# A nanobody against a TfoX N-terminal domain

A glutamate on a helix near the C-terminus marks this site on the TfoX N-terminal domain-containing protein from Nocardiaceae. Aromatic and aliphatic side chains lie beside it. All structures and outcomes here come from modelling and, though plausible, remain untested by experiment.

Target: MAYDELLADRIRDALRDQESLREQKMFGGLAFMVRDRMVVCVGTENRALLVRVDGVREPEYLQLDGAHHAVMGKGRSMGEGWITVDAEALTSEQALQFWVGAALEHHADT

Starting nanobody: QVQLVESGGGLVQAEGSLRLSCLVSGDTSSGFAMGWYRQAPGKQREFVARIGILGNLDYADSVRGRFTISKDNSKKTLYLQMGSLQPEDTAVYYCRLISYGSYWGQGTQVTVSS

A model of the two together, with the target as the first chain:
Amino acid sequence: MAYDELLADRIRDALRDQESLREQKMFGGLAFMVRDRMVVCVGTENRALLVRVDGVREPEYLQLDGAHHAVMGKGRSMGEGWITVDAEALTSEQALQFWVGAALEHHADT
Amino acid sequence: QVQLVESGGGLVQAEGSLRLSCLVSGDTSSGFAMGWYRQAPGKQREFVARIGILGNLDYADSVRGRFTISKDNSKKTLYLQMGSLQPEDTAVYYCRLISYGSYWGQGTQVTVSS
């Protein structure tokens, strides 16, 4: 298993009402796609959740507990607005709802 | 279940003002983004204003400086204060809530006469 199955179940439940939801392996984890665009990706233990947020607001998101600018292998940036959230920061439902909501807010504008 | 009910629309003269309200009811126990959209006859629905999940305020360029979005959490109400109204602001205005789902109100008509 390359991804956290319990977190994936929580994400699947959170997105159940989204149009054209499907799951796809990406970035070494499990991406959740709405209308063929990624909302979030459930990753490994050191990158529990990958989200795309509005890049203009990335500095504000990065101040939040467990949030890090997303990098690829060898430390290369994934680009503006790509954030990983540590598993420890996602234990509460409120925290999960916030990050999924931030991703959905960005996704709604695309 | 979440329900959104808009009110405050009507007929107003150019350069006039209106305040739209959106009453939110149902299970809204967590953070979310809320906003206003509008649809003029024969056009696609377009973004007007939003309070983002971080509390940030965003406006479409066409309304920036004339419209103000706000909310009152104790009344579970989202507001849009519209000033310096012009005929091109004529549209049905919709309230939207973005959470795990996406919810829309029924819309309220705003008509600006010249």
């Amino acid at each position: 298993m390359a991804y956290d199955e319990l977190l994936a179940d929580r994400i699947r439940d959170a997105l159940r009402d989204q149009e054209s939801l499907r799951e796809q392996k990406m970035f070494g984890g499990l991406a959740f796609m709405v209308r063929d665009r990624m909302v979030v990706c459930v990753g490994t233990e050191n990158r529990a959740l990958l989200v795309r947020v509005d890049g203009v607001r990335e500095p504000e998101y990065l101040q939040l507990d467990g949030a890090h600018h997303a990098v690829m292998g060898k430390g290369r940036s994934m680009g503006e607005g790509w954030i990983t959230v540590d598993a420890e920061a996602l234990t509460s439902e409120q925290a999960l709802q916030f990050w999924v909501g931030a991703a959905l807010e960005h996704h709604a504008d695309t | 279940q979440v329900q959104l009910v808009e009110s405050g629309g009507g007929l107003v003269q150019a350069e006039g003002s209106l305040r739209l309200s959106c009453l939110v009811s149902g299970d809204t126990s967590s953070g979310f983004a809320m906003g206003w959209y509008r649809q003029a006859p024969g056009k696609q629905r377009e973004f007007v204003a939003r309070i983002g999940i971080l509390g940030n305020l965003d406006y479409a360029d066409s309304v920036r400086g004339r419209f103000t979005i706000s909310k009152d959490n104790s009344k579970k109400t989202l507001y849009l204060q519209m000033g310096s109204l012009q005929p091109e602001d004529t549209a049905v205005y919709y309230c939207r809530l973005i959470s795990y789902g996406s919810y829309w109100g029924q819309g309220t008509q705003v008509t600006v006469s010249s």

Numbering is sequential along each chain, with no antibody scheme applied. Every variant was made from, and compared with, the best design so far, called the incumbent.

## 1. p.Leu54His

This CDR2 change was predicted to bind more weakly. The binder's Leu54 had rested against target Arg57, Glu60, Tyr61 and Phe98, whereas the histidine variant could not be placed reliably. A polar ring probably suited that aromatic patch less well than leucine.

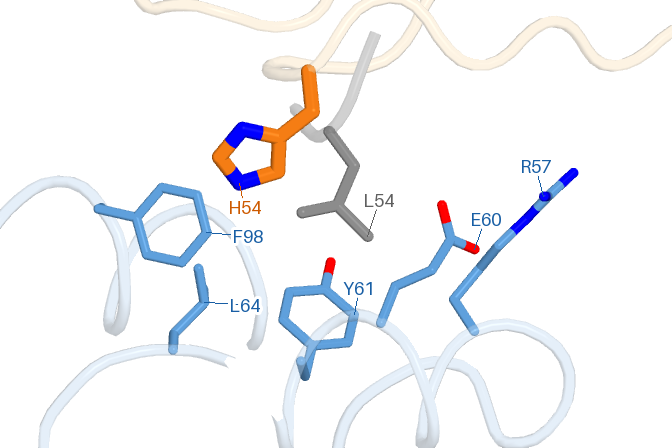
p.Leu54His overlaid on the earlier pose near target Arg57, Glu60, Tyr61 and Phe98, with the old side chain gray, the new one orange and target residues blue. These views use one predicted model apiece and draw its polar contacts as dashes; the description keeps to bonds found in a majority of the models.

## 2. p.Ile53Phe

Phenylalanine here was far inferior by the score. The binder's Ile53, in CDR2, had fitted against target Tyr61, Phe98, Gly101 and Ala102, its backbone hydrogen-bonded to Glu105. No dependable complex emerged, suggesting that hydrophobicity without the appropriate shape was insufficient.

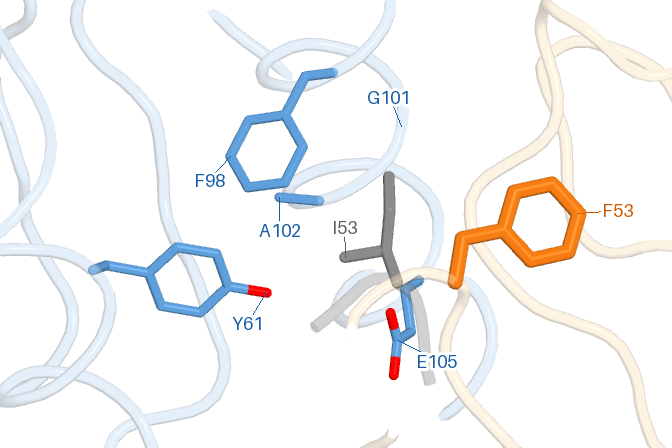
p.Ile53Phe overlaid on the earlier pose, with target Tyr61, Phe98, Gly101, Ala102 and Glu105.

## 3. p.Arg50Tyr

Predicted binding became much weaker, and the docking uncertain. Arg50 of CDR2 had formed salt bridges with target Glu105 and Asp109. Tyrosine can donate a hydrogen bond, but it lacks the positive charge that presumably compensated those carboxylates.

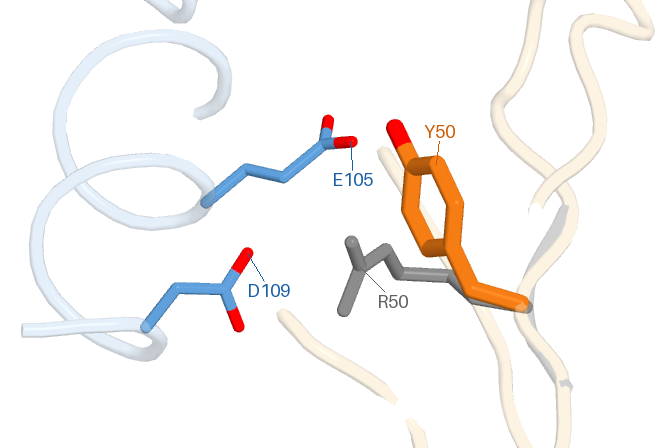
p.Arg50Tyr overlaid on the earlier pose, facing target Glu105 and Asp109.

## 4. p.Ala33Gly/p.Ile53Tyr/p.Asn56Ser

The combination scored far below the incumbent and had no trustworthy placement. It altered Ile53, trimmed CDR1's Ala33 where it met target Glu105, and shortened CDR2's Asn56 beside target Arg57. Another aromatic at 53 was suspect, but the changes could not be separated.

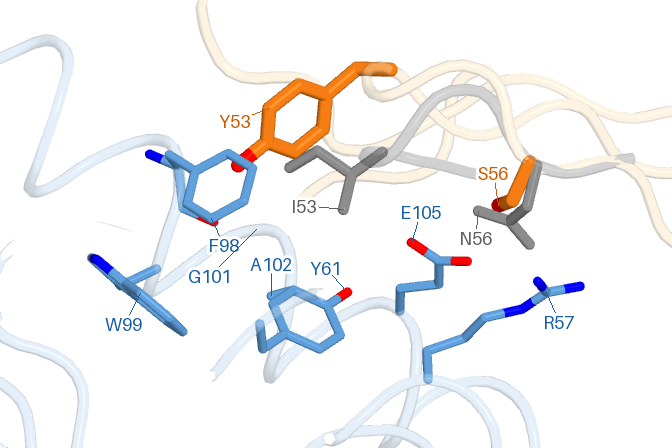
p.Ile53Tyr and p.Asn56Ser overlaid on the earlier pose, with target Arg57, Tyr61, Phe98 and Glu105.

## 5. p.Ser99Asn

This CDR3 change left the score about level, so the incumbent stayed. Serine had only grazed target Leu104; asparagine packed against it and made a backbone hydrogen bond to target Gln18. Losses may have cancelled the gain: the binder's Tyr100 gave up its contacts with target Gln18 and Ala14, and its Ala33 left target Glu105.

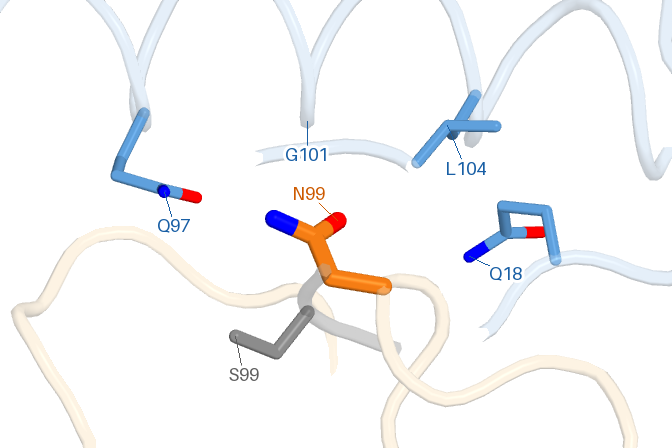
p.Ser99Asn beside target Gln18 and Leu104.

## 6. p.Ala33Asn/p.Arg50Asn/p.Leu57Asp

Together these were predicted to bind far more weakly, with no settled orientation. The binder's Ala33 became polar beside target Glu105, and its Leu57, which had brushed target Arg57, became acidic. Removing Arg50's charge again offered a plausible, though not isolated, explanation.

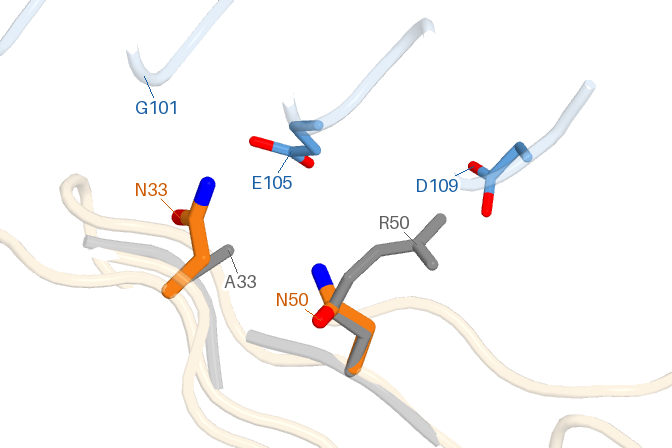
p.Ala33Asn and p.Arg50Asn overlaid on the earlier pose, near target Glu105 and Asp109.

## 7. p.Ile53Pro

Proline proved markedly inferior by the score, and the complex was poorly defined. Its ring restricts the backbone and removes the amide hydrogen. That could have disturbed both the loop's hydrogen bond to target Glu105 and the fit isoleucine had provided.

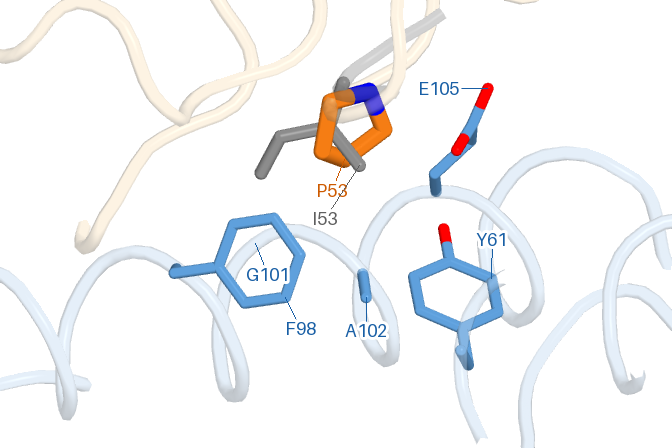
p.Ile53Pro with target Tyr61, Phe98, Gly101, Ala102 and Glu105.

## 8. p.Gly52Asn/p.Leu54Phe/p.Tyr100Arg

This variant was expected to bind much more weakly and could not be docked convincingly. In CDR2, it added a side chain near target Glu105 and enlarged Leu54. In CDR3, it put a charge where Tyr100 had lain against target Ala14, Gln97 and Val100. Any of these might have been responsible.

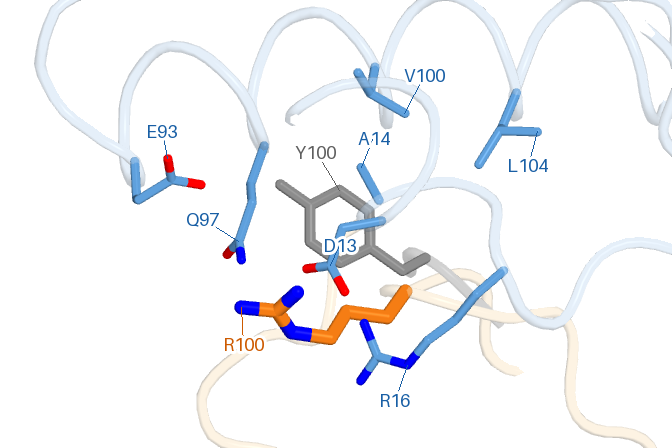
p.Tyr100Arg with target Ala14, Glu93, Gln97 and Val100.

## 9. p.Tyr100Leu

Leucine was predicted to bind more tightly, and this variant became the incumbent. It retained the packing against target Ala14, Gln97 and Val100 and the backbone hydrogen bond to Gln18. Tyrosine's hydrogen bonds to target Glu93 and the Gln97 backbone disappeared, so they seemed dispensable.

Meanwhile, in CDR1, Ser29 settled against target Gln97, while Ser30 packed against target Gln94 and hydrogen-bonded to its backbone. The gain may have come partly from this rearrangement.

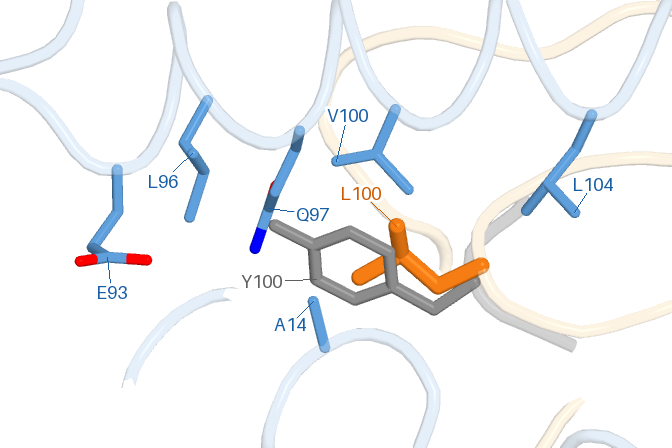
p.Tyr100Leu with target Ala14, Glu93, Gln97 and Val100.

## 10. p.Ser99Tyr

The score put this change far behind the incumbent. The binder's Tyr99 hydrogen-bonded to the backbone of target Ala14, and its Ser29 gained a hydrogen bond to target Gln97, but its Ser30 lost hold of target Gln94 and Gln97. A large ring may have shifted the nanobody where the smaller asparagine had been accommodated.

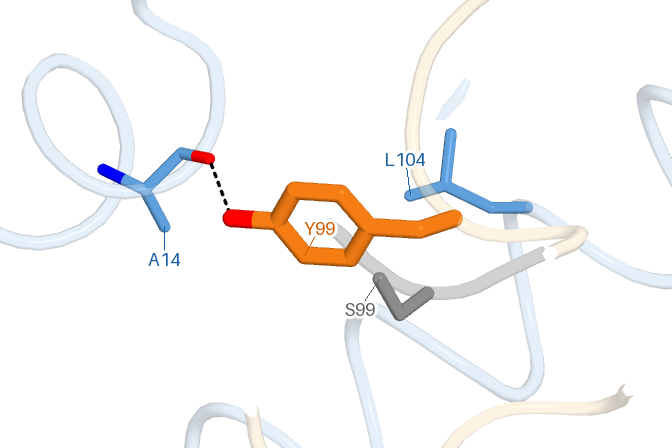
p.Ser99Tyr near target Ala14 and Leu104.

## 11. p.Ala33Leu/p.Gly52Asn/p.Leu54Ile

Modelled binding was far weaker, with no reliable arrangement of the partners. The binder's Ala33 and Gly52 both grew beside target Glu105, possibly crowding it, while isoleucine at 54 moved the branch point closer to the backbone. Their individual effects remained unknown.

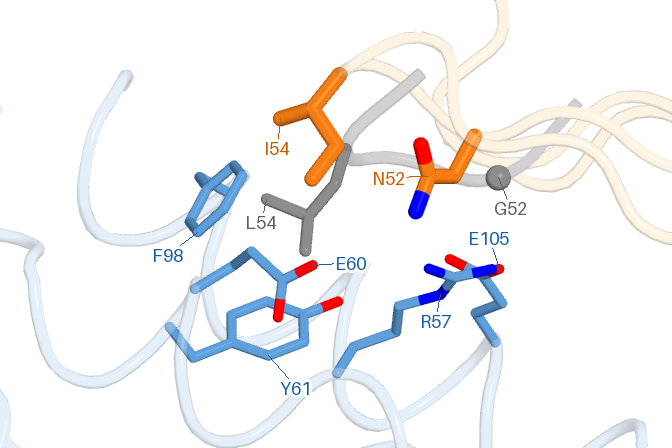
p.Leu54Ile and p.Gly52Asn overlaid on the earlier pose, with target Arg57, Tyr61, Phe98 and Glu105.

## 12. p.Ser29Leu/p.Leu100Tyr/p.Ser102Asp

This set was superior by the score and was carried forward as the incumbent. The restored Tyr100 kept leucine's contacts and regained the hydrogen bond to the backbone of target Gln97. The binder's Leu29 made no persistent contact, and its Asp102, like the serine before, only skimmed target Gln18.

Elsewhere, the binder's Ser30 released target Gln94 and Gln97, its Phe32 packed against target Gln97 and Gly101, and its Ile98 reached target Ala108. Since leucine alone had beaten tyrosine, the changes at 29 and 102 probably mattered indirectly, but neither was tested alone.

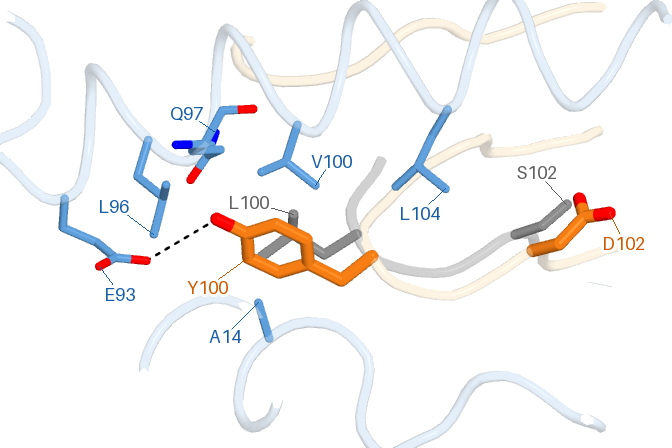
p.Leu100Tyr and p.Ser102Asp, with target Ala14, Gln97, Val100 and Leu104.

## 13. p.Gly31Asn/p.Leu54Gly/p.Ile98Val

These changes were predicted to weaken binding greatly, and left the pose unresolved. The binder lost its Leu54 side chain, its Ile98 was shortened over target Leu104 and Ala108, and its Gly31 acquired an amide near target Gln97. Reduced hydrophobic packing was a reasonable guess, without implicating one change.

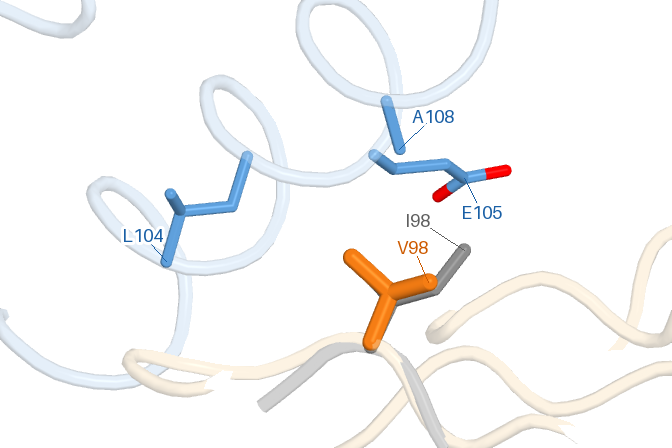
p.Ile98Val overlaid on the earlier pose, with target Leu104, Glu105 and Ala108.

## 14. p.Asn56Glu

Glutamate was far inferior by the score. It still lay against target Arg57, but brought negative charge close to target Glu105. Although the binder's Ile53 gained packing against that glutamate, its Asp58 lost the salt bridge to target Arg57. Repulsion and the broken ion pair likely outweighed the gain.

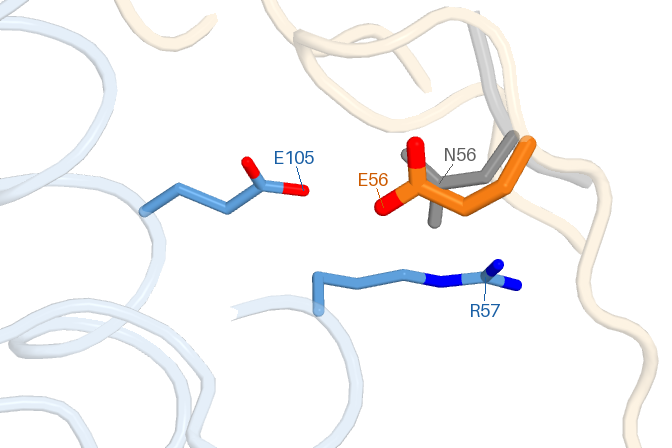
p.Asn56Glu with target Arg57 and Glu105.

## 15. p.Gly52Ser

Predicted binding was essentially unchanged, and the incumbent was retained. Serine, like glycine, made only glancing contact with target Glu105. The binder's Asn56 gained a hydrogen bond to target Arg57, while its Tyr100 lost the one to the target's Gln97 backbone, apparently an even trade.

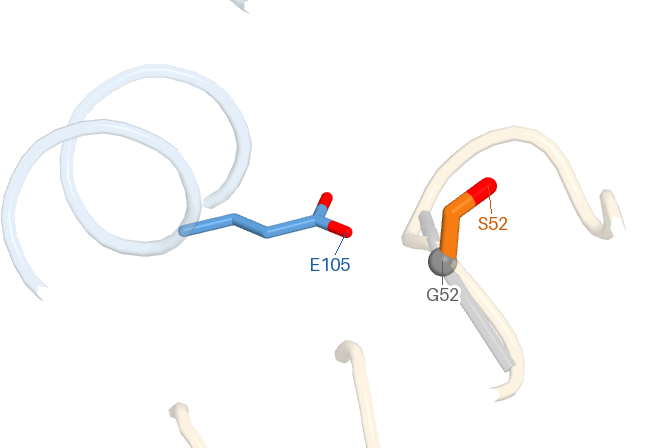
p.Gly52Ser beside target Glu105.

## 16. p.Gly31Tyr

This CDR1 change was inferior by the score. Glycine had scarcely met target Gln97, whereas tyrosine packed against target Gln94 and Phe98. The contacts did not explain the decline, although the loop may have needed glycine's flexibility.

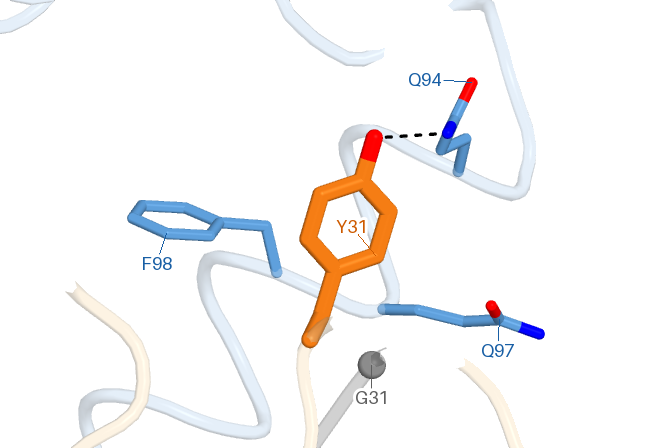
p.Gly31Tyr with target Gln94, Gln97 and Phe98.

## 17. p.Ile53Trp

Tryptophan was predicted to bind much more weakly, and no credible docking was found. As with the other replacements for the binder's Ile53, its shape probably failed to match the surface formed by target Tyr61, Phe98, Gly101 and Ala102.

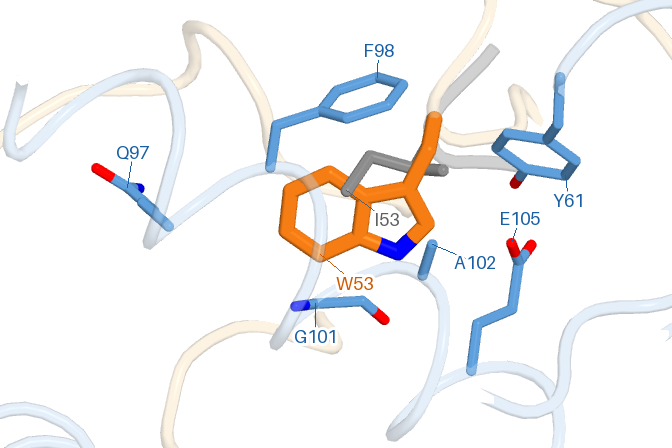
p.Ile53Trp with target Tyr61, Phe98, Gly101, Ala102 and Glu105.

## The resulting design

Variant 12 finished best, far superior to the start by the score and with a confidently modelled interface. Position 100 having returned to tyrosine, its net changes were p.Ser29Leu/p.Ser102Asp.

Final nanobody: QVQLVESGGGLVQAEGSLRLSCLVSGDTLSGFAMGWYRQAPGKQREFVARIGILGNLDYADSVRGRFTISKDNSKKTLYLQMGSLQPEDTAVYYCRLISYGDYWGQGTQVTVSS

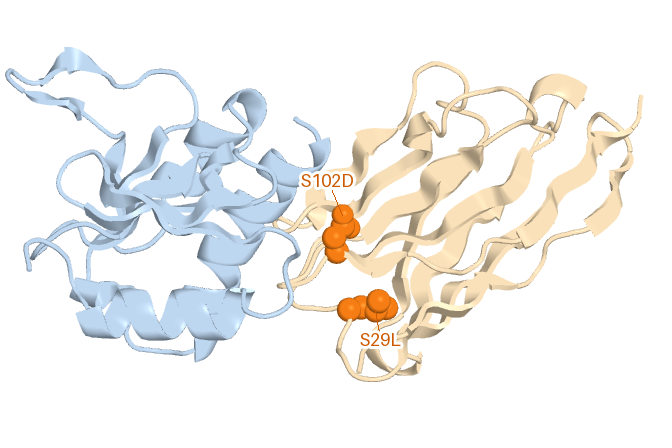
The final complex, with the target pale blue, the binder pale orange and side chains differing from the start as orange spheres.

## What this target wants

The predictions favored positive charge opposite target Glu105 and Asp109. The binder's Arg50 paired with both, and in the final model its Arg96 and framework Tyr37 also engaged Asp109. The binder's Asp58 answered target Arg57.

They also favored branched aliphatic side chains, Ile53 and Leu54 of CDR2, against target Tyr61 and Phe98. In CDR3, leucine or tyrosine at 100 could cover target Ala14, Gln97 and Val100. The binder's Phe32, Ala33 and Ile98 added packing along the helix, though none was varied alone.

Small residues appeared safest at binder positions 31, 52 and 99. The models argued against removing the charge at 50, or introducing aromatics or proline at 53, histidine at 54, glutamate at 56, or tyrosine at 31 or 99.